Engineer: The target is a DUF1508 domain-containing protein from Actinomycetes: MASGRFRWQLKAPNGRVVAVSSPVYESAAEAERAFTELAAAGPTLVARITHVREGIGWIWALPGVRGNPVARSSRAYERYATCQNAFRRFVALLAKPDLPAGPGLPR

The starting design is a 90-residue minibinder: EKKKIPLKDGTIVKLPNGIKVKFSILEKDGKKKILAEVKRPFGKTQKFIIPLVYTKNLEVELQESPDGTTYAFIFKVEDGSDYVLFIRLN

Predicted complex (target, then binder):
């Protein structure tokens, strides 16, 4: 069974994970390349904001090309506006040249 | 600040810094989809597909962030989710 074990994570300056990749990847290099490609698109992104009944709140996700999800919020948010603001913050973090922790690659 | 914009094929919304967003209406299987094309003065045009189900009242909500640095176009979709096109001016 070919199953990946790596995800990238993006951390805010305070160390809190704000986004994770939706796919898992077969290597750390693949996860890093996927994050780099996403960051290059960062000034303009489309998010799908969905109410998750079992998660008690709102999440954002990047639907990606052909509907293959690319990234999602690391948590659910109680209010829609908070979720939207969390995505705005994610887009802003992608613009920074020196990310505080860099992409977090799960091991 | 919030503003609702009626959408028809070819609608163009101008944002600060020379950014233009053009919306085209695509129809497939009786359902409408929106093609959003974002053009910056010195960059490639970026294209996004917003899935919409059939609706007579096509419109998008445009929101400006409190600090004026980002804009959001909000599209409501039949499945109860929202699609949000975020544009950072810088």

Where do they meet?

Analyst: The binder's strand 8 pairs, backbone to backbone, with a target strand running from Thr44 to Thr50. Nearby are the target's Gly42, loop residues Pro43 and Pro63, and a helical surface bearing Tyr80, Gln84, Phe87, Arg88, Val91 and Ala95. Nothing here is measured: the structures are predicted, and each change is judged by how a model rates the interface.

Engineer: What happens with Y54K in the binder?

Analyst: The modelled interface improves, making this the running best. Position 54 lies in a loop, and neither tyrosine nor lysine holds a steady contact with the target, so the contacts don't explain the gain.

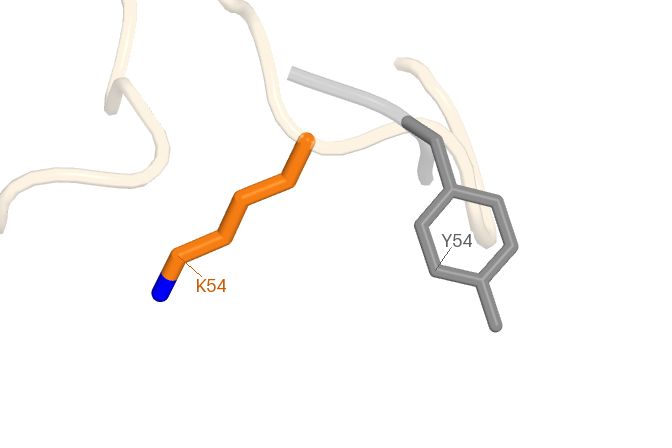
Y54K, with the old binder laid onto the new pose and no target residue near enough to draw; close-ups show old side chains in gray, new ones in orange and target residues in blue. Only one of the repeated predictions is pictured each time, with dashes for its possible hydrogen bonds; a bond that most other predictions lack is treated as absent in the text.

Engineer: And S81M with F86I, both on strand 8?

Analyst: The modelled interface deteriorates, so neither is kept. The binder's Ser81 hydrogen-bonds to target Arg48 and rests against Thr50; methionine only lies against Arg48, and binder Asp79 loses its salt bridge to that arginine. Isoleucine at 86 still meets target Phe87 and Val91, but not Arg88. Either lost polar bonds or reduced packing could be responsible.

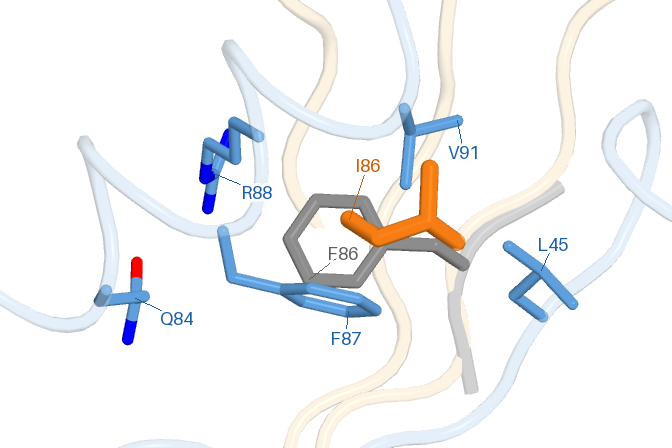
F86I beside target Leu45, Phe87, Arg88 and Val91.

Engineer: What about Q63W on strand 6?

Analyst: It makes the modelled interface deteriorate sharply and is discarded. The binder's Gln63 hydrogen-bonds to target Gln84 and Arg88, whereas tryptophan merely leans on that arginine. A bulky ring seems a poor substitute for a flexible amide beside these polar side chains.

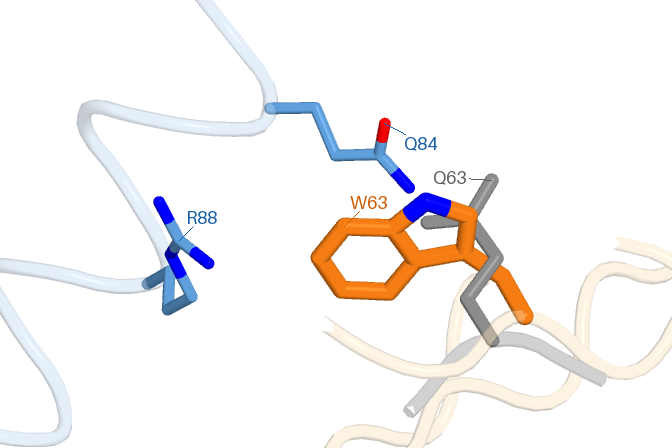
Q63W with target Gln84 and Arg88.

Engineer: How does A72L on strand 7 fare?

Analyst: The modelled interface improves, and Leu72 joins Lys54 in the running best. Alanine hardly reaches target Arg88, while leucine settles against both it and Gln84. Such polar side chains have carbon-rich stems, and covering them probably outweighs the losses, which include binder Gln63's hydrogen bond to target Gln84.

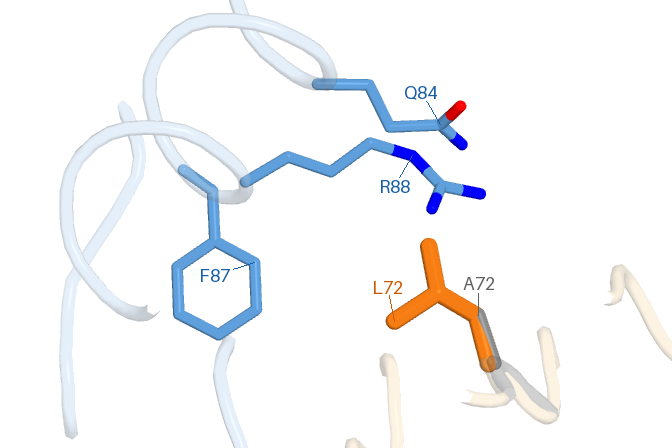
A72L near target Gln84, Phe87 and Arg88.

Engineer: Take the binder's own Arg88, on strand 8. What does R88S do?

Analyst: The modelled interface deteriorates, so arginine stays. Serine preserves both the backbone hydrogen bond and the packing with target Pro43. However, binder Phe86 slips off Pro43, and binder Tyr83 off target Val46. The long side chain may help seat the strand, though the evidence is indirect.

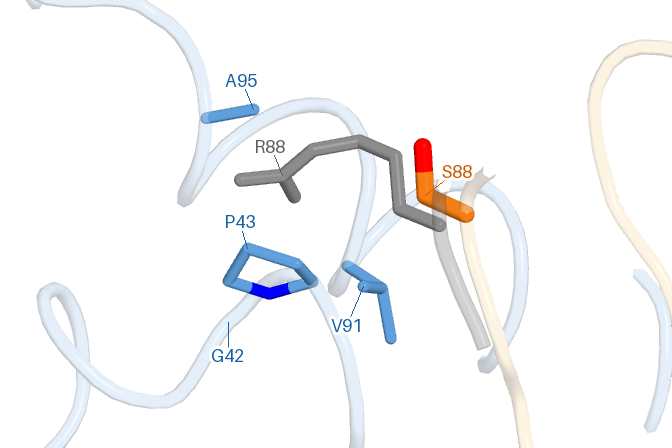
R88S among target Gly42, Pro43, Val91 and Ala95.

Engineer: What comes of F48H together with L85K?

Analyst: A severe deterioration of the modelled interface, and both are dropped. The binder's Phe48, on strand 5, and Leu85, on strand 8, both cover target Val46, with Phe48 also touching Thr44. After the swap, the model cannot place the binder with confidence. Polar and charged groups probably suit this hydrophobic patch badly, but their effects can't be separated.

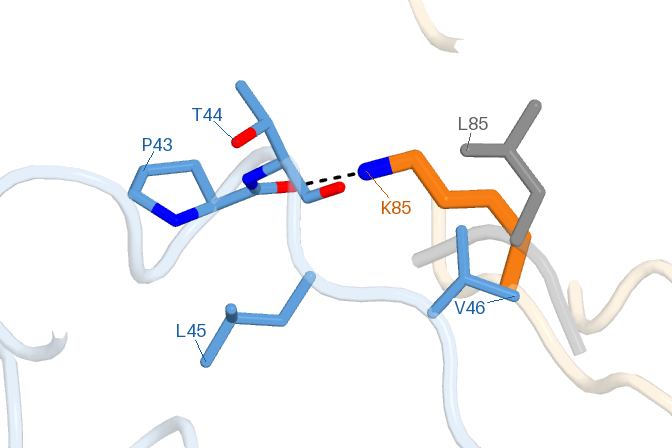
L85K alongside target Pro43, Thr44, Leu45 and Val46.

Engineer: Suppose strand 8 takes D82Y and Y83Q.

Analyst: The modelled interface deteriorates greatly, leaving the running best as it is. Tyrosine at 82 keeps the backbone bond to target Ile49 and adds packing with Trp58, but loses aspartate's hydrogen bond to target Tyr80. At 83, a ring lying across target Val46 and Arg48 becomes a glutamine that only grazes them. That lost cover is a plausible cause, though this step doesn't isolate it.

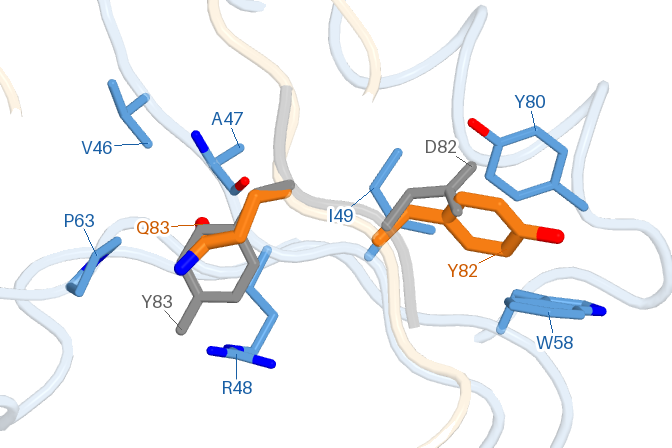
D82Y and Y83Q with target Val46, Arg48, Ile49, Trp58 and Tyr80.

Engineer: What about E27D, on strand 3?

Analyst: The modelled interface is essentially unchanged, and the change isn't adopted. It shortens a side chain while keeping its charge, and neither version has a lasting contact with the target.

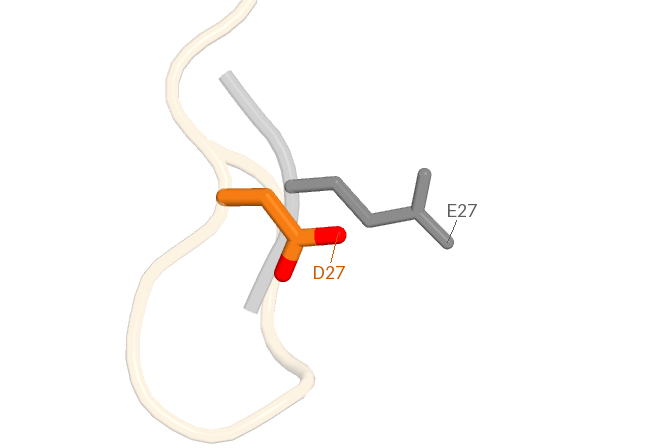
E27D, with no target residue close enough to be drawn.

Engineer: How do Q63Y and I74Q work out together?

Analyst: They cause a large deterioration in the modelled interface and are set aside. On strand 7, the binder's Ile74 just brushes target Tyr80 and Gln84, and glutamine there gains a hydrogen bond to Tyr80. But tyrosine at 63 gives up the hydrogen bond to target Arg88 and finds no steady replacement. That echoes Q63W, although either change could contribute.

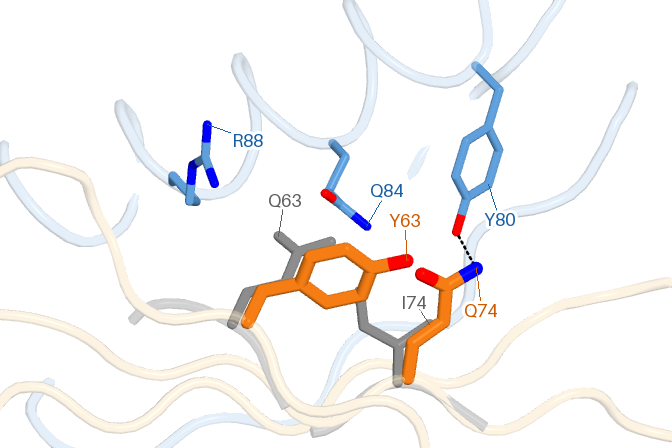
I74Q and Q63Y near target Tyr80, Gln84 and Arg88.

Engineer: And R40I with L85T?

Analyst: The modelled interface deteriorates heavily, so neither carries forward. From a binder loop, Arg40 hydrogen-bonds to target Thr44 and the backbone of Pro43; isoleucine's side chain can do neither. Binder Val38 and Gln46 also let go of Thr44. Threonine at 85 still touches target Val46 and adds a hydrogen bond to Leu45's backbone, so I suspect the lost grip around Thr44.

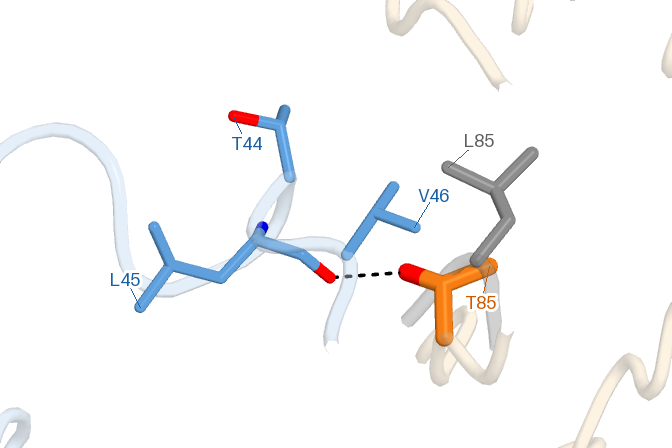
L85T next to target Thr44, Leu45 and Val46.

Engineer: What does L72P do?

Analyst: The modelled interface deteriorates steeply, and leucine is retained. Proline loses the packing against target Arg88 and scarcely meets Gln84. It also lacks a backbone NH and restricts the chain's angles, so it may distort strand 7 as well.

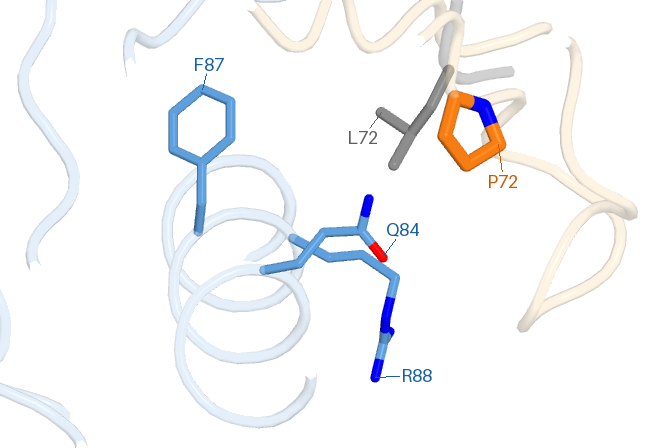
L72P by target Gln84, Phe87 and Arg88.

Engineer: What if D82L is paired with F86L?

Analyst: The modelled interface holds about level, and the running best stands. Both backbone bonds survive. Leucine at 82 trades the hydrogen bond to target Tyr80 for packing with Trp58. Leucine at 86 stays on target Phe87 and Val91, exchanging Pro43 for Arg88. Both positions may tolerate leucine, or a gain may offset a loss.

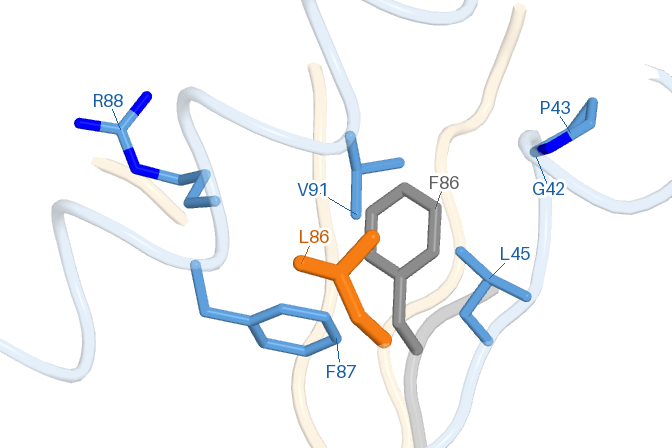
F86L amid target Pro43, Leu45, Phe87, Arg88 and Val91.

Engineer: How about I50V with R88Q?

Analyst: There is a major deterioration in the modelled interface, and both are rejected. The binder's Ile50, on strand 5, lightly touches target Val46, and the shorter valine loses that contact. Glutamine at 88 keeps arginine's contacts with target Pro43, yet binder Phe86 leaves that proline, as it does with R88S. These modest shifts don't fully explain so large a drop.

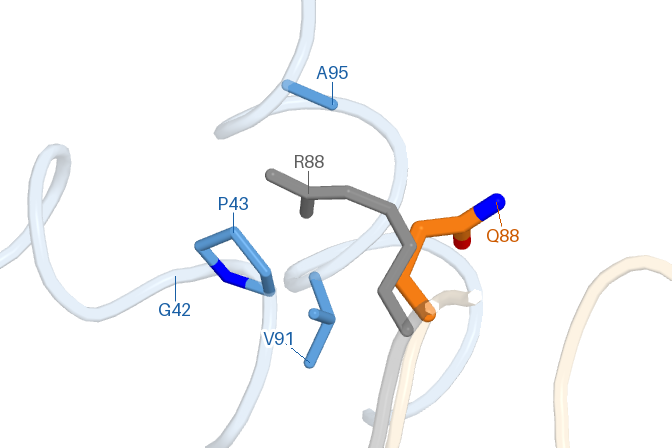
R88Q with target Gly42, Pro43, Val91 and Ala95.

Engineer: And Y83H alone?

Analyst: The modelled interface deteriorates markedly, so tyrosine remains. Histidine still lies against target Arg48 but no longer covers Val46. Together with the step containing Y83Q, this suggests the position needs a large ring able to span both, which smaller, more polar side chains cannot supply.

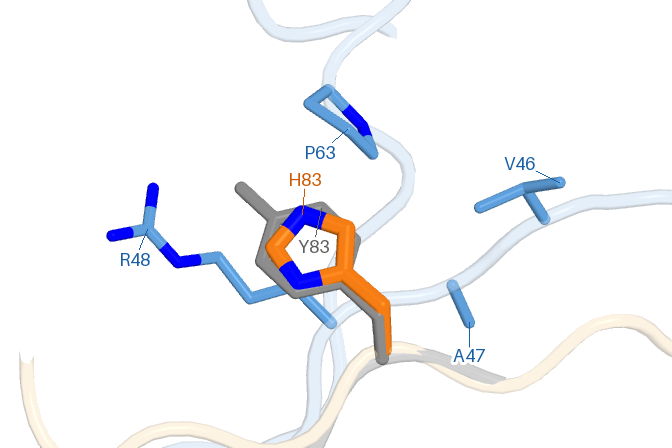
Y83H beside target Val46, Ala47, Arg48 and Pro63.

Engineer: What does R40T do by itself?

Analyst: It brings a large deterioration of the modelled interface and isn't kept. The hydrogen bonds to target Pro43 and Thr44 vanish, as they do with isoleucine. Threonine can form hydrogen bonds, so polarity alone appears insufficient: arginine's reach probably matters too.

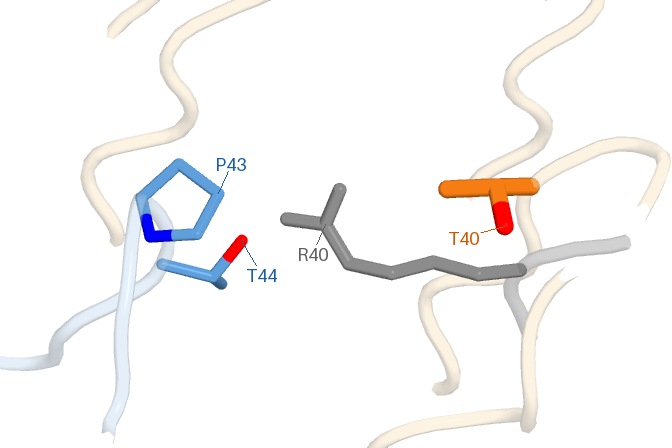
R40T near target Pro43 and Thr44.

Engineer: What follows from L72F plus F86H?

Analyst: The modelled interface deteriorates, and the running best keeps its residues. Phenylalanine at 72 touches target Arg88 but loses Gln84, so extra bulk buys no extra reach. Histidine at 86 retains target Phe87 and Val91 while losing Pro43, and puts a polar ring on a hydrophobic surface. Either could account for the decline.

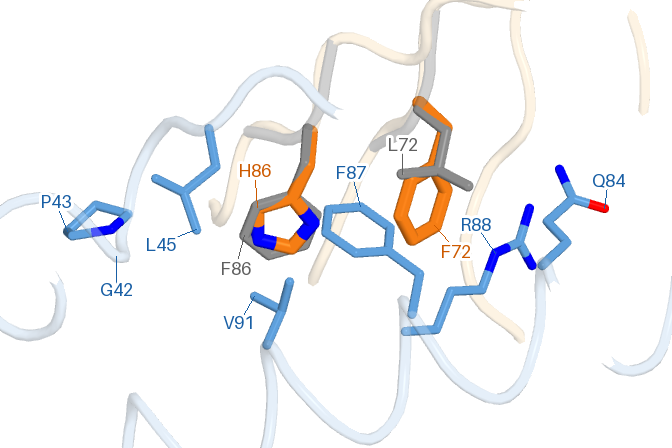
F86H and L72F with target Pro43, Gln84, Phe87, Arg88 and Val91.

Engineer: What about I74L?

Analyst: With that, the modelled interface deteriorates, so isoleucine stays. Both isomers only skim target Tyr80 and Gln84, which explains little. Nearby, binder Val84 shifts from target Ile49 toward Ala47 and Phe87. Isoleucine's branching close to the backbone suits strands and may help position its neighbours.

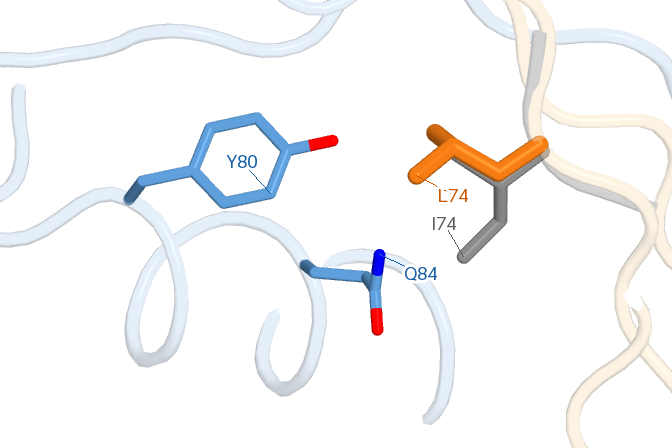
I74L facing target Tyr80 and Gln84.

Engineer: And L52Q with V84Y?

Analyst: The modelled interface improves, and both enter the running best. Binder position 52 is in a loop, with no steady target contact before or after. On strand 8, Val84 has a backbone bond to target Ala47 and packs against Ile49. Tyrosine keeps both, extends to target Tyr80, Gln84 and Phe87, and hydrogen-bonds to the first two. Some packing goes, including binder Leu72 on target Gln84 and binder Leu85 on target Val46. Bridging the target's strand and helix likely explains the gain, though V84Y isn't tested alone.

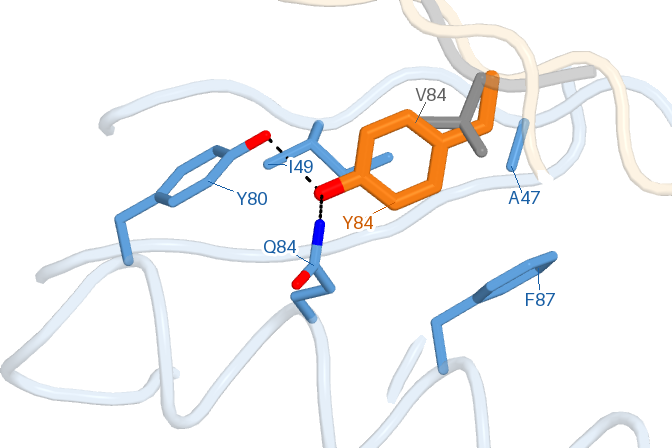
V84Y among target Ala47, Ile49, Tyr80, Gln84 and Phe87.

Engineer: Which design comes out best overall?

Analyst: The one carrying L52Q, Y54K, A72L and V84Y. Its interface is confidently predicted and rates far above the starting one, though real binding is unknown. Its sequence is: EKKKIPLKDGTIVKLPNGIKVKFSILEKDGKKKILAEVKRPFGKTQKFIIPQVKTKNLEVELQESPDGTTYLFIFKVEDGSDYYLFIRLN

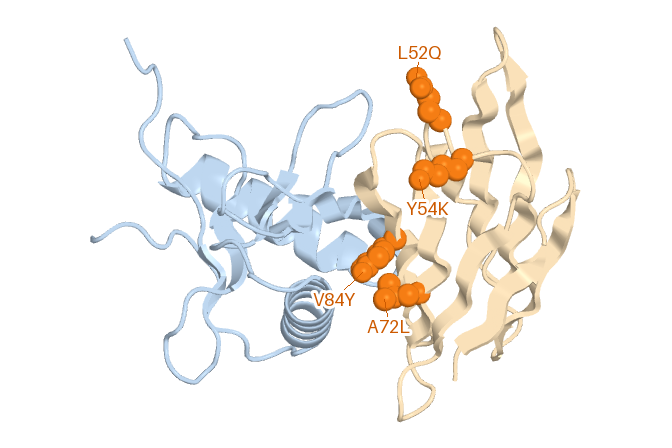
The whole final complex, with the target in pale blue, the binder in pale orange and side chains that differ from the start as orange spheres.

Engineer: So what does this target want from a binder?

Analyst: The predictions favor a paired strand, with binder positions 82, 84, 86 and 88 making backbone bonds to target Ile49, Ala47, Leu45 and Pro43. Around it, they favor hydrophobic cover for target Val46, from binder Phe48, Ile50 and especially Tyr83, with Leu85 alongside. Toward the target's helix, they favor leucine at binder position 72, a large hydrophobic residue at 86 and, with less certainty, tyrosine at 84 for both packing and hydrogen bonds.

The preferred polar contacts are binder Arg40 reaching target Pro43 and Thr44, binder Gln63 meeting target Arg88, and probably binder Asp79 and Ser81 holding target Arg48. The binder's Arg88 and Ile74 also look worth keeping, for less clear reasons.

The predictions argue against shortening binder Arg40, putting an aromatic ring at 63 or proline at 72, and placing smaller or more polar side chains over target Val46.